# Substitutions in a nanobody against a HEPN domain protein

Our target was the SAV-6107-like HEPN domain-containing protein from Corynebacterium.

Target sequence: MGDVISATTRFERVGGKRAQFFSKAHILLEQAHTYRGEGDLLLALEMSYQSALRTAGAVVAGSDVAARKRKPKSAWDQLQLVGDEAAEWAAELSQFSTIRSRASSGLDITLSAADLDRFMARVALFLEEAQHGFSPSVDAA

Starting nanobody, numbered sequentially: QLQLVESGGGLVQAGGSMRLSCAASRNSDIAYMGWHRQAPGKQRELVAKIFIVNPTYADSVKGRFTISRDNTKNTVYLQMNSLKVEDTAVYYCAAQLVTSRNYYWGQGTQVTVSS

Co-folded model of the target and the binder:
């Protein structure tokens, strides 16, 4: 009979990649909270943003986008292709790419601790919803 | 149960200025505050928003409108300059909590720009 091990391994690898991304996202978000508690707002921002990127990677890995021959290189652009809810998250969270880049380059850091707490809570919501799966907005009779 | 109360609307001549205010009934857990508008016979459209600290503007208002947020008062402002007749609409305050993607809406305030 055909190679059942090969098909099973591929299925497990796909599910494993999604699970690995979620595991990394959780670890990064916990690290963000640790840095936040130590008063290191820049590292807390970076860790929470990286958690959001891993969450996006997990969503893409579990979607039809992962199998496309041609797809954008940016995680946020790939996430936008998954569906309406994913696209809203991508549009929202990608806005912090510029703030993160400017902060890490020492140009302008205007993000307050309270604003960082809002961002971290929003990333936590993204991670929670992504793990439960996004549903395209389709009316089912 | 977030309540949003708009104020500052009214009648203004083209070329004039107006400032809208929106006060939220809750504090610290709002991720998004912004303004949408709906002209007669048209769909509601985004005018300007602040997502945490990031302002975004509709192309039709860039350079003329400025959004700002006072986190100590849970208030968002929309300064509208160089007003045009096509800016005539009901302006709605909108918000999202950090814990939800649900939108809360104010009751709206009428802005009328006469030529």
């Amino acid at each position: 009979m055909g190679d059942v091990i090969s098909a099973t391994t591929r299925f497990e690898r796909v599910g494993g990649k999604r699970a690995q991304f979620f595991s990394k996202a959780h670890i990064l978000l916990e690290q963000a909270h640790t840095y936040r508690g130590e008063g290191d707002l820049l590292l807390a921002l970076e860790m929470s943003y990286q958690s959001a990127l891993r969450t996006a990677g997990a969503v893409v890995a579990g979607s039809d986008v992962a199998a496309r021959k041609r797809k954008p290189k940016s995680a946020w652009d790939q996430l936008q292709l998954v569906g309406d809810e994913a696209a809203e998250w991508a549009a929202e969270l990608s806005q912090f790419s510029t703030i993160r880049s400017r902060a890490s380059s020492g140009l302008d850091i205007t993000l307050s601790a309270a604003d960082l707490d809002r961002f971290m809570a929003r990333v936590a919501l993204f991670l929670e919803e992504a793990q439960h799966g996004f549903s395209p907005s389709v009316d089912a009779a | 149960q977030l309540q949003l109360v708009e104020s500052g609307g009214g009648l203004v001549q083209a070329g004039g200025s107006m400032r809208l205010s929106c006060a939220a009934s809750r504090n610290s857990d709002i991720a998004y505050m912004g303004w949408h508008r709906q002209a007669p016979g048209k769909q509601r459209e985004l005018v300007a928003k602040i997502f945490i600290v990031n302002p975004t503007y509709a192309d039709s208002v860039k350079g003329r409108f400025t959004i700002s947020r006072d986190n100590t008062k849970n208030t968002v402002y929309l300064q509208m300059n160089s007003l045009k007749v096509e800016d005539t609409a009901v302006y709605y305050c909108a918000a999202q909590l950090v814990t939800s993607r649900n939108y809360y809406w104010g009751q709206g305030t009428q802005v009328t720009v006469s030529s």

All structures and binding effects here were computed, and would need experiments to confirm them.

## 1. A31T+V98L

After A31T+V98L, the binder was predicted to hold the target far more loosely than its parent, the starting design. Binder A31 had rested on target R122, while V98 lay against target R118 and A121. The variant had no reliable pose, so crowding by the larger side chains was only a guess.

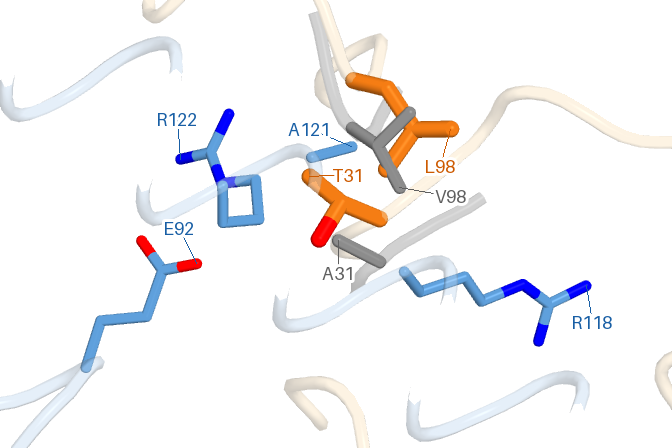
A31T+V98L beside R118, A121 and R122, with old side chains gray, new ones orange and target residues blue. Throughout, dashed lines are the polar contacts of just the one model drawn; some don't hold up in repeat predictions, and the text doesn't count them.

## 2. V98K+T99S

As for V98K+T99S, predicted binding was far weaker. Binder T99 had only grazed target R122 and L125. No dependable pose emerged, but lysine at 98 may have been repelled by the target's nearby arginines.

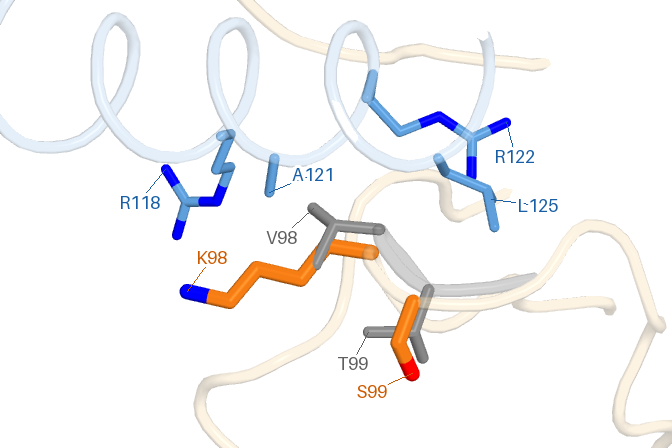
V98K+T99S with target R118, A121, R122 and L125.

## 3. I30W+N54T

After I30W+N54T, computed affinity was about the same, so the parent stayed. Binder positions 28 and 30 lost backbone hydrogen bonds to target R118, while binder D29 gained a salt bridge to it, perhaps compensating. Threonine at 54 rested on target Q95, as asparagine had.

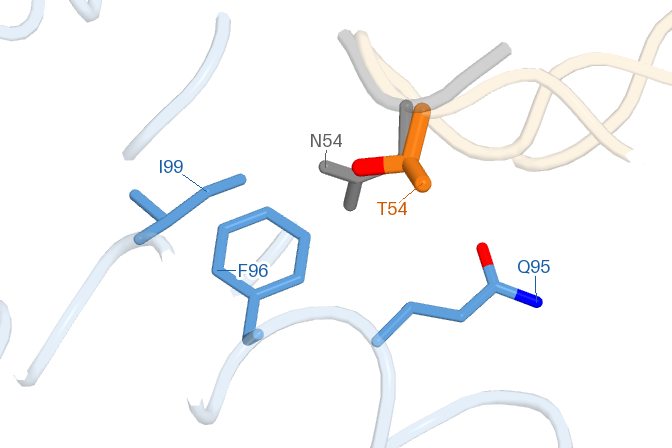
N54T with target Q95, F96 and I99.

## 4. F51N+N54S

Were the binder to carry F51N+N54S, its affinity was expected to fall sharply. Binder F51 had nestled against target E92, F96 and R122. Asparagine instead hydrogen-bonded to target Q95, which binder S54 scarcely reached. A small polar group probably could not replace the ring's broad packing.

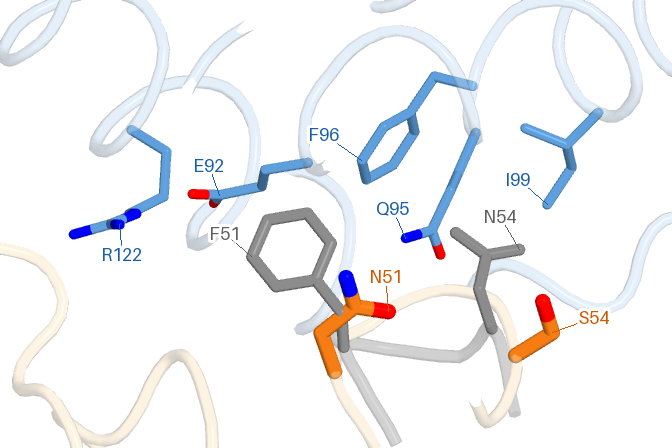
F51N+N54S with target E92, Q95, F96 and R122.

## 5. V53I+V98T

With V53I+V98T, the modelled binder held on about as tightly as the parent, which was retained. Binder I53 kept target L111 and exchanged D115 for I99. Binder T98 still met target R118, but lost the A121 contact and the backbone bond to R122. Threonine's valine-like shape may have made it tolerable.

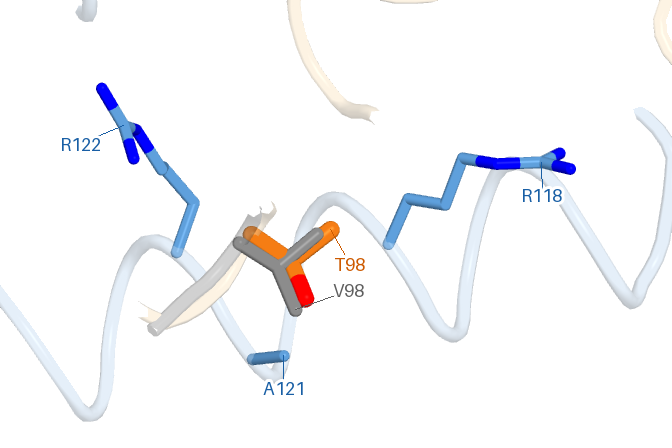
V98T with target R118, A121 and R122.

## 6. V98Y+S100A

For V98Y+S100A, the prediction was much looser binding. Both original residues had made backbone hydrogen bonds to target R122. A bulky tyrosine might have displaced that stretch of the binder's CDR3 loop, though there was no trustworthy pose to check.

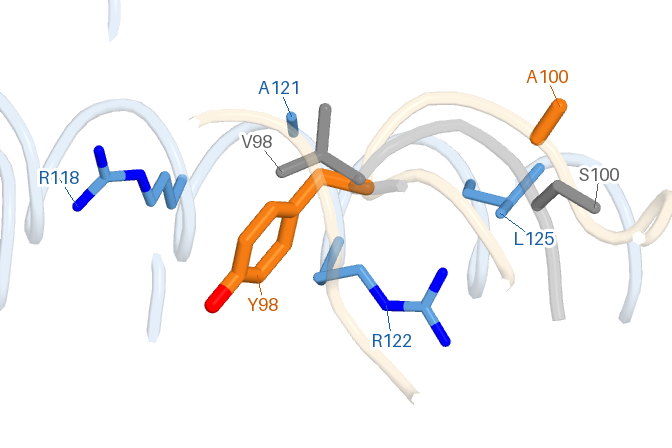
V98Y+S100A with target R118, A121, R122 and L125.

## 7. N54R+T56F

After N54R+T56F, predicted affinity was higher, and this design became the parent. Binder T56 had merely brushed target Q95, whereas phenylalanine lay against both A91 and Q95. Binder position 54 switched from packing against Q95 to a backbone hydrogen bond with it, and binder N27 gained one to target R118. The ring plausibly helped by covering more helix surface, but neither substitution was tested alone.

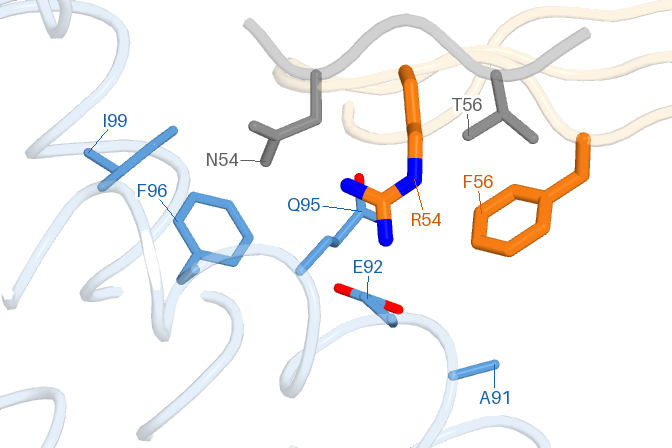
N54R+T56F with target A91, E92, Q95 and F96.

## 8. I30E+V53Q

If the binder carried I30E+V53Q, its affinity was expected to drop steeply. In the new parent, I30 only skimmed target R118, but V53 sat against target Q95, F96 and I99. Polar glutamine may have suited that largely hydrophobic patch poorly, although the variant could not be placed with confidence.

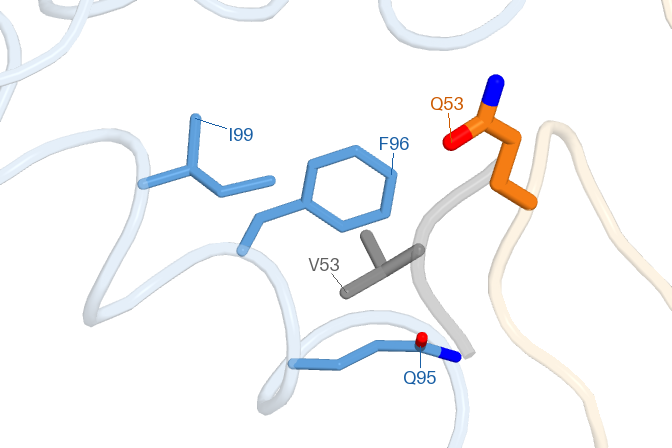
V53Q laid onto the parent's pose, with target Q95, F96 and I99.

## 9. S28E+T99L

After S28E+T99L, the binder's predicted hold was far looser than the parent's. Binder S28 had formed a backbone hydrogen bond to target R118, and T99 had lightly touched target L125. With no credible new pose, these contacts did not explain so large a loss.

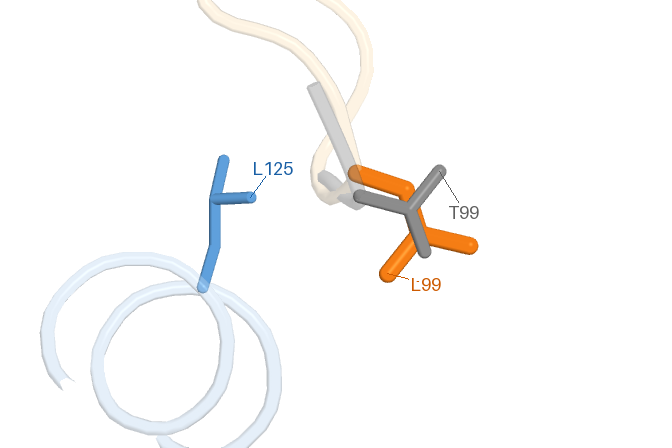
T99L with target L125.

## 10. F51Y+Y103E

As for F51Y+Y103E, modelled binding was much weaker. Binder Y51 kept target E92 and met Q95, but gave up F96, R118 and R122. Binder position 103 lost only faint contact with target V138 and D139; elsewhere, binder R101 lost a salt bridge to target E129. The added hydroxyl may have pushed the ring out of its seat, though the new glutamate could also have contributed.

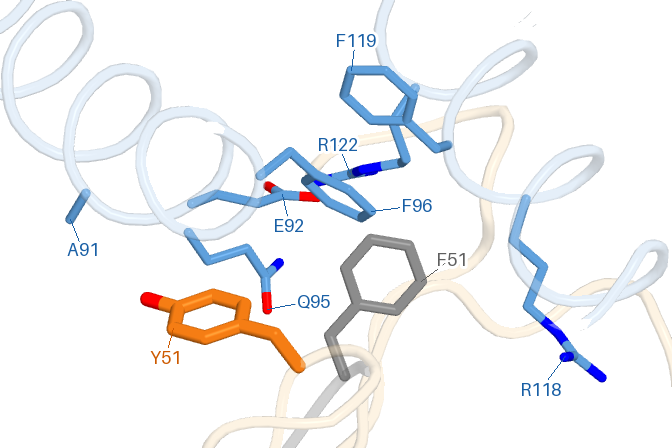
F51Y with target E92, Q95, F96, R118 and R122.

## 11. Y32T+V53F

After Y32T+V53F, computed affinity was lower. Binder T32 kept little of tyrosine's contact with target E92. Binder F53 added target L111 and a backbone bond to Q95, but binder F56 left target A91 and binder N27 lost its bond to target R118. Local gains apparently came at a cost elsewhere.

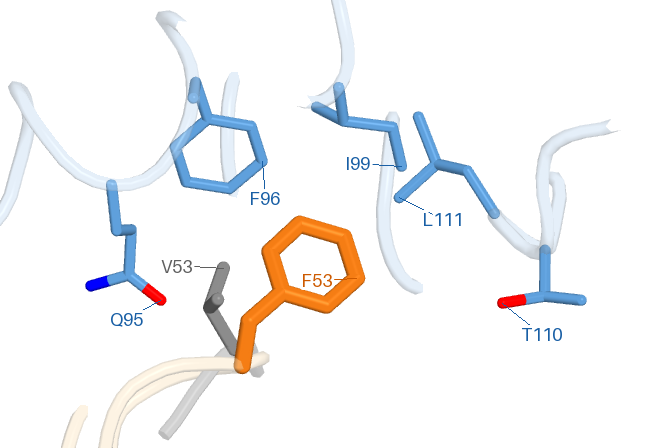
V53F with target Q95, F96, I99 and L111.

## 12. Y32T+R54I

Were the binder to carry Y32T+R54I, its affinity was expected to rise, making this the next parent. Binder I54 traded arginine's backbone bond for packing against target Q95, F96 and I99, as binder V53 withdrew from Q95 and F96. Binder F51 exchanged target R118 for L93, and I52 regained target R118 and F119. Binder T32 again hardly reached target E92. Since Y32T had also appeared in the previous design, isoleucine's fit to the hydrophobic patch seemed the likelier cause.

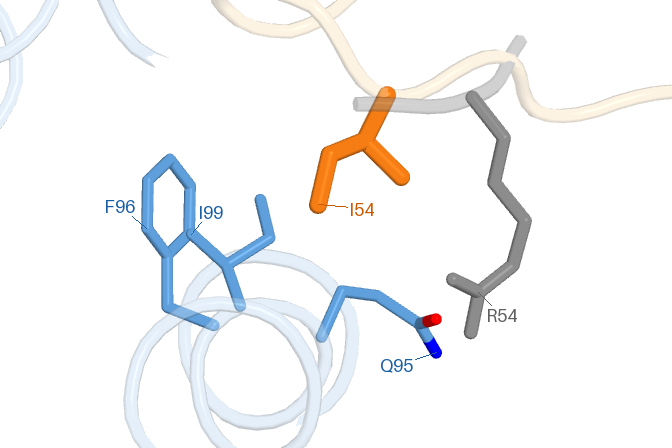
R54I with target Q95, F96 and I99.

## 13. S100V+R101H

With S100V+R101H, the binder was predicted to hold on more loosely than the parent. Binder V100 preserved the backbone bond to target R122. Binder R101 had leaned on target W89 and formed salt bridges with E85 and E88; histidine instead hydrogen-bonded to target E129. Either that exchange or the loss of serine could have hurt, despite a new salt bridge from binder K49 to target E92.

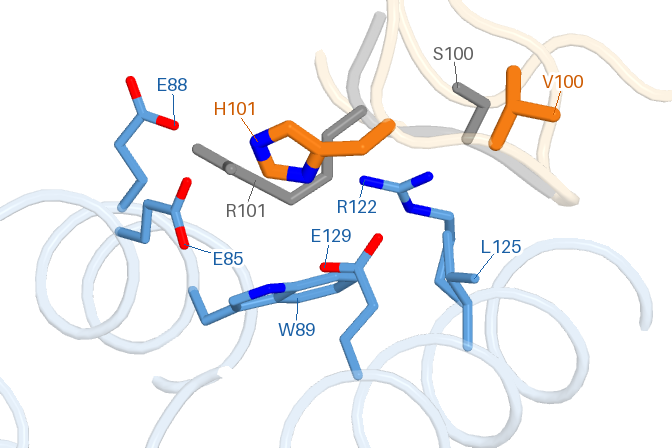
S100V+R101H with target E85, E88, W89, R122 and E129.

## 14. T32Y+F51K

For T32Y+F51K, computed binding was far weaker. No reliable pose was found, but earlier parents had tolerated Y32, so suspicion fell on lysine. It put a flexible, charged chain where binder F51 had fitted against target E92, L93, F96 and the positively charged R122.

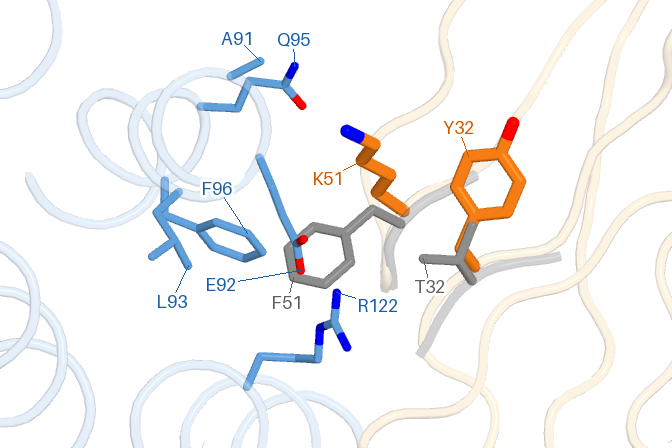
T32Y+F51K with target E92, L93, F96 and R122.

## 15. V98W+S100Q

After V98W+S100Q, predicted affinity was far lower. Binder V98 had fitted against target R118 and A121, with S100 bonded to target R122. The variant's placement was uncertain, but both replacements were larger and may simply have lacked room.

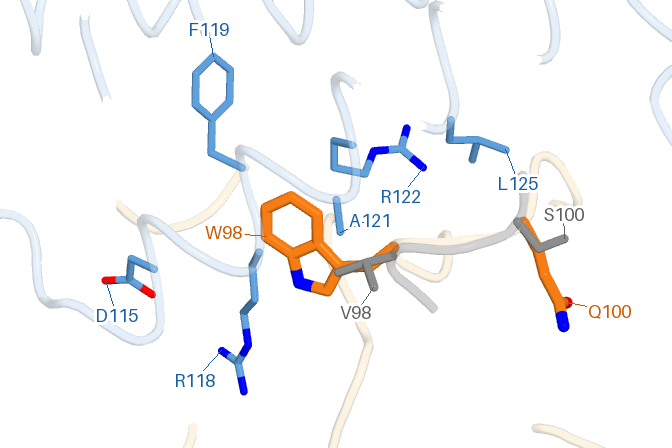
V98W+S100Q with target R118, A121, R122 and L125.

## 16. M33I+R101I

If the binder carried M33I+R101I, its affinity was expected to rise, and both substitutions were kept. Binder position 33 made no consistent target contact before or after. Binder I101 gave up arginine's salt bridges and only grazed target residues including W89 and L125, so those bridges were evidently dispensable. Meanwhile, target E92 gained a salt bridge from binder K49 and packing from binder F56. The benefit may have been indirect, and could not be assigned to either substitution.

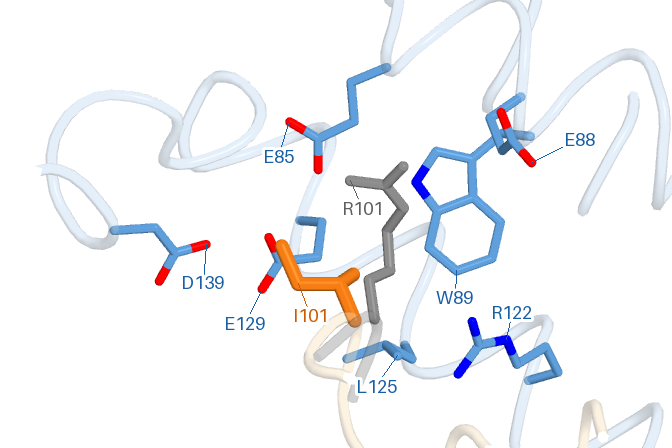
R101I with target E85, E88, W89, L125 and E129.

## 17. S100N+N102R

After S100N+N102R, the modelled binder held on more loosely than the parent. Binder N100 retained the backbone bond to target R122, and position 102 lost only a glancing contact with target D139. These small changes left the decline unexplained.

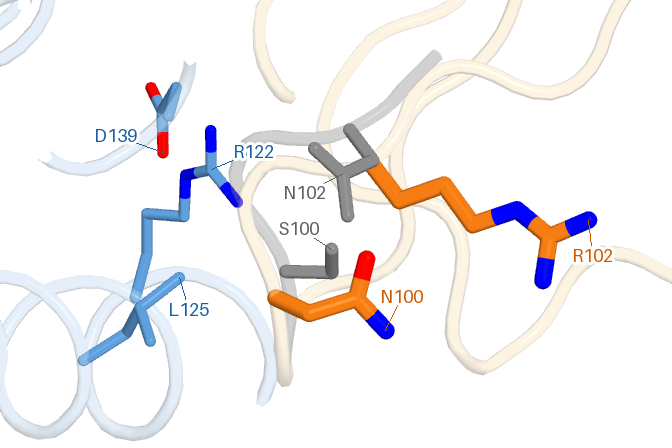
S100N+N102R with target R122, L125 and D139.

## What the predictions favored

The best overall was design 16, predicted to bind far better than the start, with a confidently modelled interface. Relative to the start, it carried Y32T+M33I+N54I+T56F+R101I.

Final sequence: QLQLVESGGGLVQAGGSMRLSCAASRNSDIATIGWHRQAPGKQRELVAKIFIVIPFYADSVKGRFTISRDNTKNTVYLQMNSLKVEDTAVYYCAAQLVTSINYYWGQGTQVTVSS

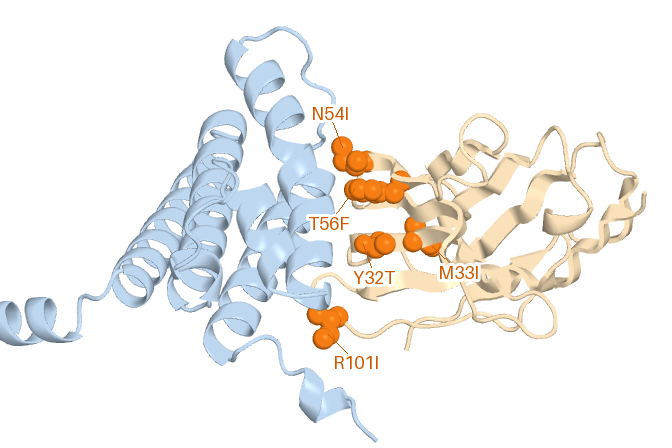
The final complex, with the target pale blue, the binder pale orange and the side chains that differ from the start as orange spheres.

So what did this target want? The predictions favored a hydrophobic CDR2 loop over the target helices: binder F51, I52 and I54 around target F96, a branched aliphatic residue at 53, and phenylalanine at 56. Alongside, binder K49 paired with target E88 and E92. They also favored backbone hydrogen bonds linking binder N27, S28 and I30 to target R118, and binder L97 and S100 to target R122.

Because substitutions came in pairs, the cautions remained inferences. On the binder, the predictions favored keeping A31 and S100, and a valine-sized residue at 98, while 101 needed no charge. They argued most consistently against polar or charged replacements for F51, even tyrosine, and against anything longer or bulkier at 98.